Mutating a nanobody against a thioredoxin domain-containing protein

The starting design was a nanobody of 115 residues, modelled against a thioredoxin domain-containing protein from Pseudomonadota, possibly just one domain of it. Every structure and binding effect described here was computed, not measured.

Target sequence: MKTILLLALSATLLIAGCDRGGRDPVFDDSIKGQTAPDFSLPQLGKDTPLKLSDYKGKLVLLNFWASWCPPCRVEVPDFVAMQSKYGGEKFTIIGVSIEGKDEMMPFVTANKMNYPLTYGQDAGNKLAATYGDPDGALPYSVLISPEQKVLDIYTGIISKEKFEKILAKHL

Starting nanobody: QVQLVESGGALVQPGGSLRLSCAASGFTGSILVARWYRQAPGKEREWVAGMDLRDGSTSYEDSVKGRFTISRDDARNTVYLQMNSLKPEDTAVYYCNVFAGRIYWGQGTQVTVSS

This is the structural model for those sequences.
């Protein structure tokens, strides 16, 4: 462990049970082609929960994020623009924050986020794991067909150019 | 091996102070964000404080603003939570986590505020 000059000693002392967190994120793409798991989580700005099953008939980009996540912050302005351009009867982004409502709100307001948002620290992380991201890597996105099948998964930032290509293929 | 080790939890009287430490080791990439959470018995884990390690910006949950301060020592790969004016409501297990492409959690340290 050359990058931690502190210490081979520290690593030795902590061998018991903690070494499993040291690997690059592992993604489970076996969900591709399967029915997208339904969920019901609190929805920003509404008294009723957001349920994925309510979005049958739309192509959905399900995006796991956090307002404190630097690469997430980088892609949000493009997502807002893409939602403005393509959002409607046939397409929407859904953001699943792994935060509580109050934590994400300053960022949501400042960036005028314009797509459905749901949230929950534990619930959001568990849902990401269900969708093939058990390590909680962020940002993480899942493309869901109007028939509610998982079409693809995307790890890391989705550039505007890549987003346009995804929609050209599937919308 | 990636590890986060919290320390500094203790029993303290109301109005007292504690400083928690979170020592990070074994990371292969840059740590971008450090955060403190707490979990009281029977409650969900809640966010307490966070720091973006690239620019040093900080944020706090409303009930701890002005009492708690997150800080860091980059040379030691350690993040701190200075807790002042402690209240019985601050009794919880305190967890640090960090983001380095994904989230890594520590095992927690117990803070008890009781007379």

Residues are numbered sequentially along each chain, not by an antibody scheme. The nanobody sat over the target's W68, C69, P70 and P71. Its CDR3 residue F99 lay against this stretch and target L138, with L32 and V33 of CDR1, R54 of CDR2 and I103 of CDR3 packed alongside. Binder R35 formed a salt bridge with target E103, and binder R102 with target D135. Binder G101 made a backbone hydrogen bond to target L138, while the framework met the target's G21, G22, E103 and Q121.

Each trial altered the best design so far, called the incumbent, and was compared with it. Mutations, always in the binder, were carried forward only when the variant became the incumbent.

1. F99->I, in CDR3, was predicted to weaken binding greatly. The phenylalanine had covered the target's W68, C69, P70, P71 and L138, whereas the isoleucine variant could not be docked with confidence. A shorter, branched side chain probably could not replace a flat ring against tryptophan and proline, despite being hydrophobic.

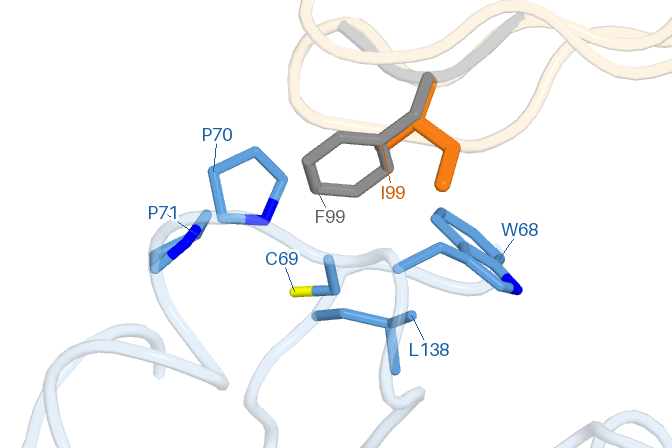
F99->I laid onto the earlier pose near target W68, P70, P71 and L138, with the old side chain gray, the new one orange and target residues blue. Throughout, dashed lines are the polar contacts of just the one model drawn; the text goes by what most predictions agree on, which may be fewer bonds.

2. With F27->W/R35->Y, both in CDR1, the nanobody was expected to be a much weaker binder, and it had no reliable pose. F27 had made no lasting contact, but R35 had rested on target W68 and paired with target E103. Tyrosine cannot form that salt bridge, a plausible cause, although the bulkier residue at 27 may also have mattered.

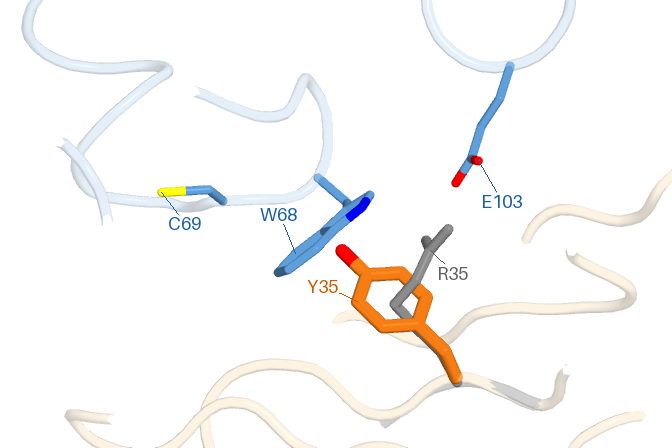
R35->Y laid onto the earlier pose, with target W68, C69 and E103.

3. R35->N/R54->N made the design far less likely to bind, by the model. Binder R35 had engaged target W68 and E103, and R54, in CDR2, had lain against target P70. Asparagine has neither the reach nor the charge of arginine, and no convincing complex emerged. The two mutations could not be judged separately.

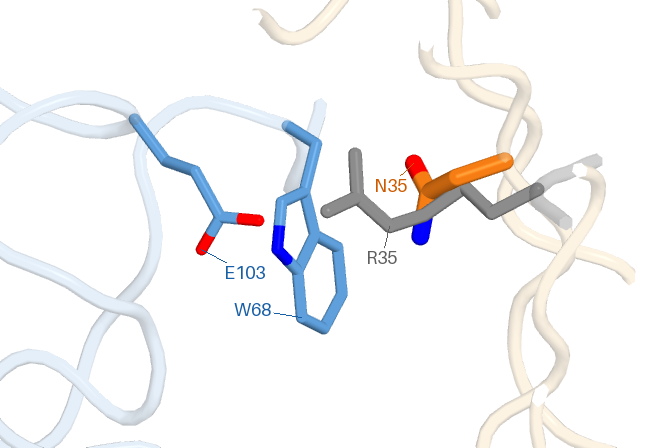
R35->N, with target W68 and E103.

4. F99->V was predicted to diminish binding sharply, leaving the placement of the nanobody uncertain. Valine is smaller even than isoleucine, and presumably covered too little of the target surface formed by W68, the neighbouring prolines and L138.

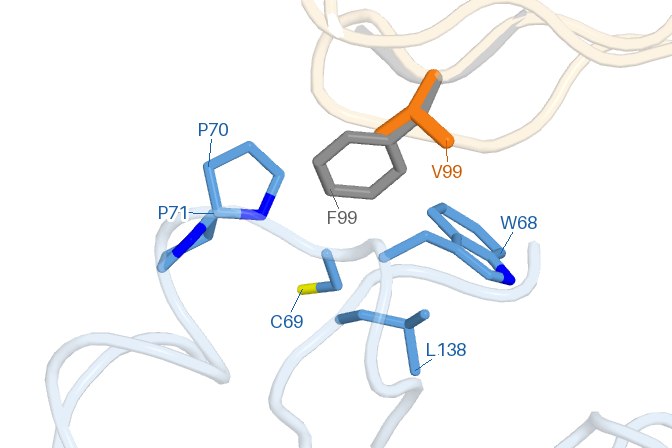
F99->V laid onto the earlier pose, with target W68, C69, P70, P71 and L138.

5. The G26->D/F99->M variant was expected to be a far weaker binder, again without a dependable pose. G26, in CDR1, had no regular partner on the target. Methionine is long and flexible but lacks the flat face that F99 had presented around target W68. Loss of the ring was a likely explanation, though replacing a glycine could also have strained CDR1.

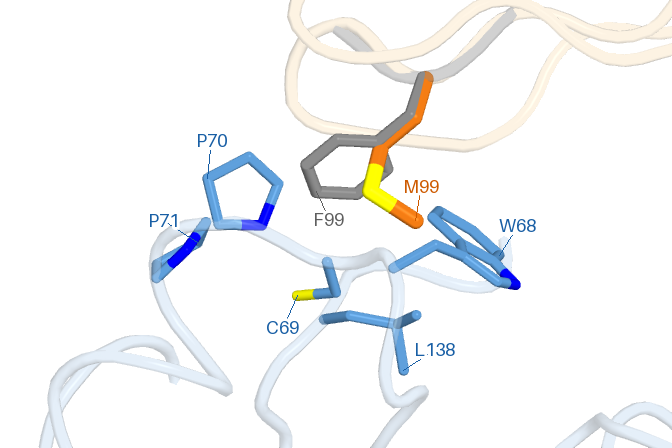
F99->M laid onto the earlier pose, with target W68, C69, P70, P71 and L138.

6. F99->Y was predicted to boost binding greatly, and the variant became the incumbent. The ring still lay against target W68 and L138, and the tyrosine added a hydrogen bond to the L138 backbone, although it no longer touched C69 or the prolines. The pose shifted, bringing binder L32 onto target W68, binder R35 onto target Q121, and binder R102 near the like-charged target R23. Keeping an aromatic face while adding a polar anchor probably accounted for the gain.

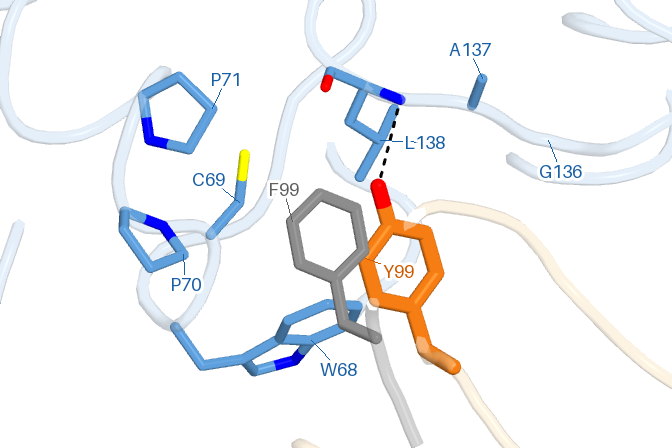
F99->Y, with target W68, P70, P71, G136, A137 and L138.

7. T28->D, in CDR1, was predicted to weaken binding substantially. The threonine had only brushed the target's D19, R20 and G21, and the aspartate made no consistent contact. As the pose moved, binder L32 left target W68, and binder R35 lost both target Q121 and a hydrogen bond to the target I98 backbone. Binder V33, R35 and W47 instead settled on target P70, W68 and E103, respectively. Repulsion from target D19 was conceivable, but the contacts did not establish a cause.

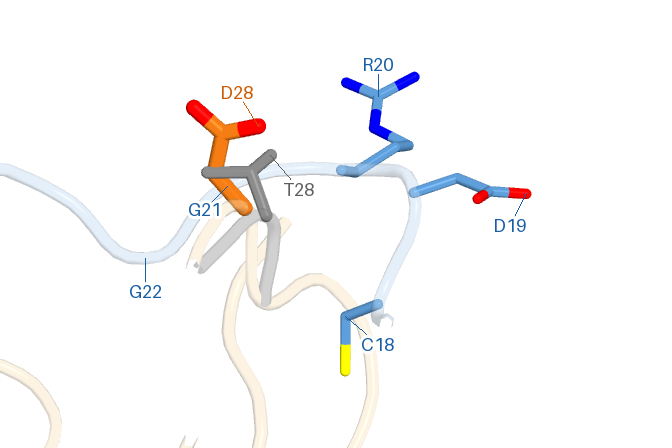
T28->D, with the old binder laid onto the new pose, near target D19, R20, G21 and G22.

8. By the model, L32->F/Y104->F left the nanobody much less likely to bind. In CDR1, L32 had touched target W68 and P70, but phenylalanine kept only P70. In CDR3, Y104 had skimmed target G21, G22 and R23, whereas its replacement lay against G21. A poorer fit of the larger residue at 32 or the missing hydroxyl at 104 could have been responsible.

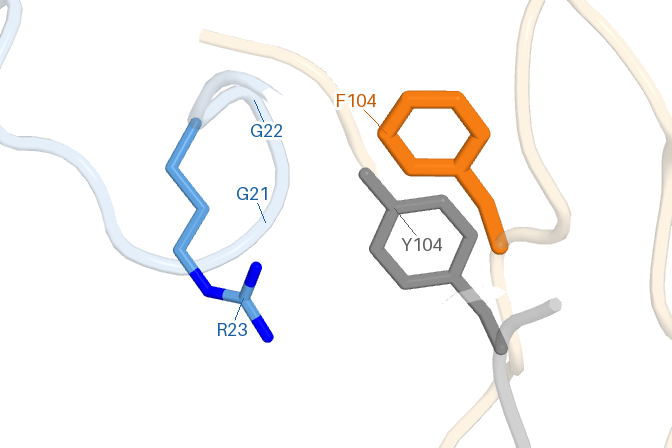
Y104->F, with target G21, G22 and R23.

9. S30->R/I103->Q was predicted to strengthen binding, and both mutations joined Y99 in the incumbent. Neither serine nor arginine at 30, in CDR1, held a contact with the target. I103 had lain against target G136 and made a backbone hydrogen bond to target D135. Glutamine kept that bond, reached target W68, and hydrogen-bonded to target N125 and the G136 backbone. An amide seemed well suited to this polar edge, but the gain belonged to the pair. The pose shifted too, with the same exchange of contacts at binder L32, V33, R35 and W47 as in trial 7, so that exchange alone could not explain either outcome.

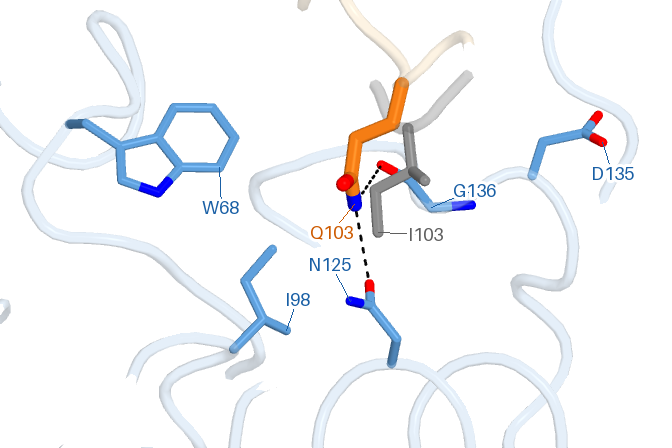
I103->Q, with target W68, I98, N125, D135 and G136.

10. R54->H/Y99->L was expected to give a weaker binder. Histidine lost the contact that R54 had made with target P70. In the incumbent, Y99 lay against target W68, P70 and P71 and bonded to the L138 backbone, whereas leucine touched only W68 and C69. The bond from binder G101 to target L138 also disappeared. A non-aromatic residue at 99 could thus retain a pose in this background, though apparently with a looser hold on the target.

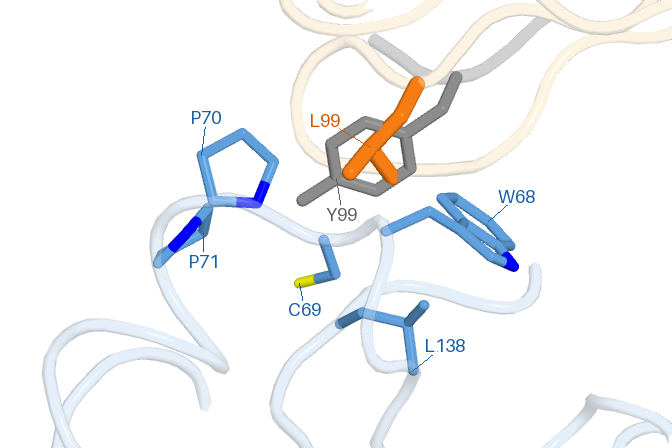
Y99->L, with target W68, C69, P70, P71 and L138.

11. Y99->L/R102->Y, both in CDR3, was predicted to diminish binding severely, and no trustworthy pose was found. Besides removing the ring and hydroxyl at 99, it replaced an arginine that had lain along target P25, D135 and A137 and formed a salt bridge with D135. Since leucine had retained a pose in trial 10, losing this charge pair probably added to the damage.

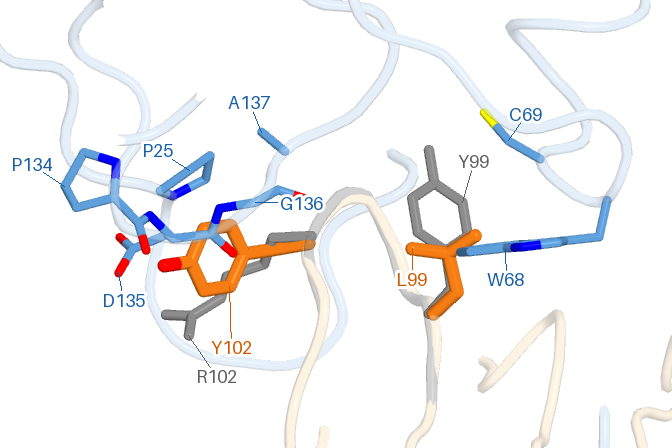
Y99->L/R102->Y laid onto the earlier pose, with target P25, W68, C69, D135 and A137.

12. The nanobody carrying T28->L/R35->V was far less likely to bind, by the model, and adopted a different pose. Leucine at 28 only grazed target G22, as threonine had done. Valine at 35 scarcely reached target W68 and could not pair with target E103, making it the likelier cause.

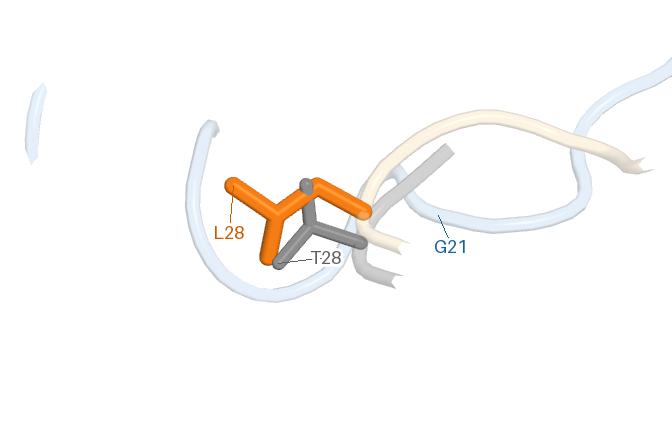
T28->L, with the old binder laid onto the new pose, near target G21.

13. R35->L on its own was predicted to weaken binding. Leucine preserved the packing against target W68, but the salt bridge to target E103 was gone and the nanobody docked differently. Together with the other replacements at 35, this suggested that the site needed a long, positively charged side chain, and that hydrophobic contact was not enough.

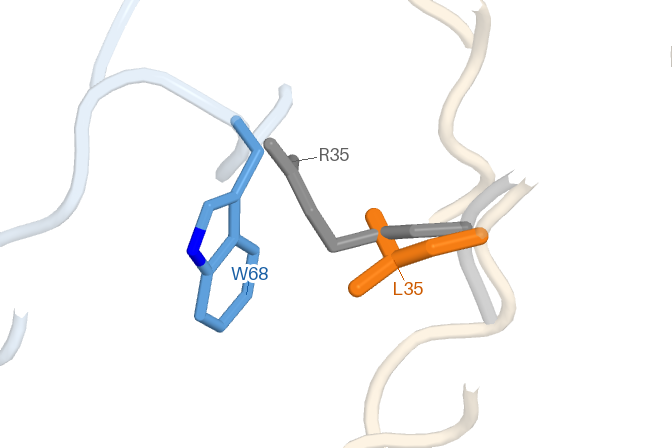
R35->L, with the old binder laid onto the new pose, near target W68.

14. With T28->S/A100->I, the design was expected to be a weaker binder. The faint contact at 28 moved from target G22 to R20, and neither residue at 100, in CDR3, engaged the target steadily. Elsewhere, binder L32 left target P70 and binder G101 lost its bond to target L138. A bulky, branched neighbour may have disturbed the backbone at G101, although neither mutation was tested alone.

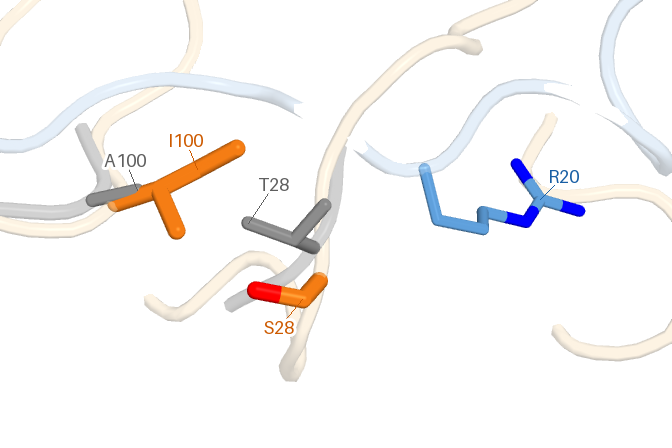
T28->S/A100->I, with the old binder laid onto the new pose, near target R20.

15. R30->N/Y99->A was predicted to diminish binding greatly, and the variant lacked a credible pose. Binder R30 had no stable contact to lose. Alanine at 99, however, could supply neither the ring against target W68, P70 and P71 nor the side-chain bond to L138, which probably explained much of the decline.

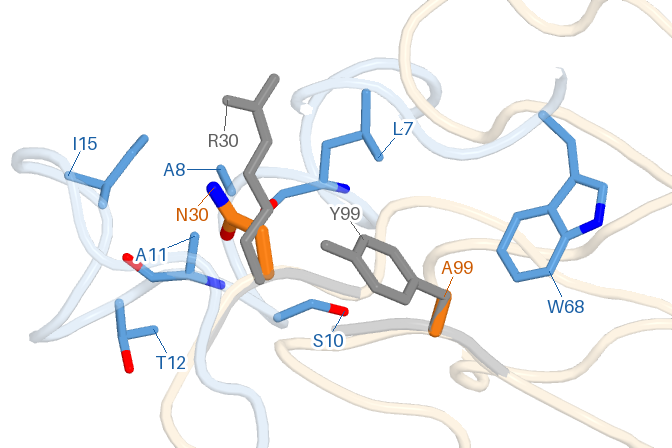
R30->N/Y99->A laid onto the earlier pose, with target L7, S10, A11, I15 and W68.

16. R30->S, which restored the starting residue, made the nanobody less likely to bind, by the model. Arginine therefore contributed in the presence of binder Q103. Neither residue at 30 touched the target consistently, so the contacts left its benefit unexplained.

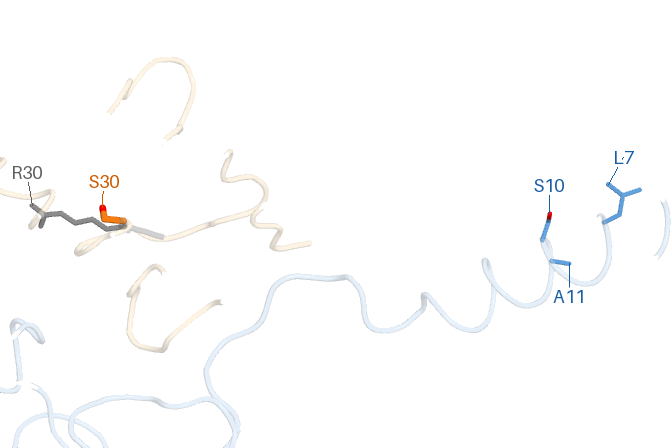
R30->S, with target L7, S10 and A11.

17. R102->G was expected to produce a much weaker binder. Glycine gave up the salt bridge to target D135 and the packing on P25, retaining only glancing contact with D135, G136 and A137. The adjacent binder G101 also lost its bond to target L138. The arginine probably both anchored CDR3 and helped hold its backbone in place.

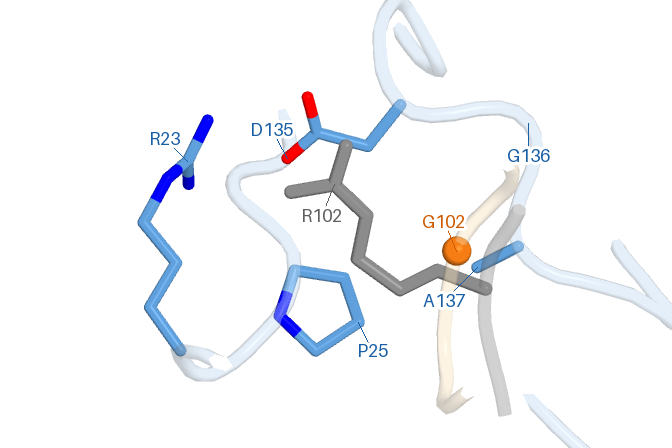
R102->G, with target R23, P25, D135, G136 and A137.

The best design overall came from trial 9 and carried S30->R/F99->Y/I103->Q. It was predicted to be a much stronger binder than the starting design, although its interface was modelled with only moderate confidence.

Final nanobody: QVQLVESGGALVQPGGSLRLSCAASGFTGRILVARWYRQAPGKEREWVAGMDLRDGSTSYEDSVKGRFTISRDDARNTVYLQMNSLKPEDTAVYYCNVYAGRQYWGQGTQVTVSS

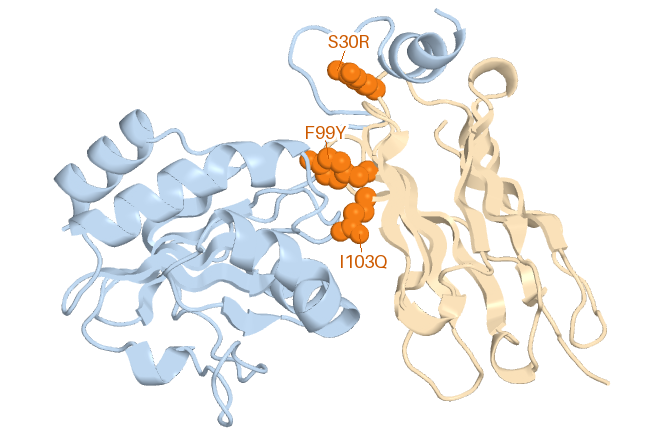
The whole final complex, with the target pale blue, the binder pale orange and the side chains that differ from the start shown as orange spheres.

For this target, the predictions favored an aromatic residue at binder position 99, preferably tyrosine, which could cover the target's W68, P70 and P71 while hydrogen-bonding to the L138 backbone. They also favored arginines at binder 35 and 102, long enough to pack against the surface and pair with target E103 and D135, respectively. Glutamine at binder 103 matched the polar groups of target N125 and G136, and was favored in combination with arginine at 30, whose role remained unclear. Binder L32, V33 and R54 completed the packing around target P70, and G101 tied the CDR3 backbone to target L138.

The predictions argued against non-aromatic residues at binder 99, uncharged residues at 35 or 102, and aspartate at 28. Evidence against added bulk at 32 or 100, and against replacing R54 or Y104, was less direct because it came only from paired mutations. Overall, the model favored a ring on the target's tryptophan and proline patch, flanked by positive charges and secured by hydrogen bonds to the target backbone.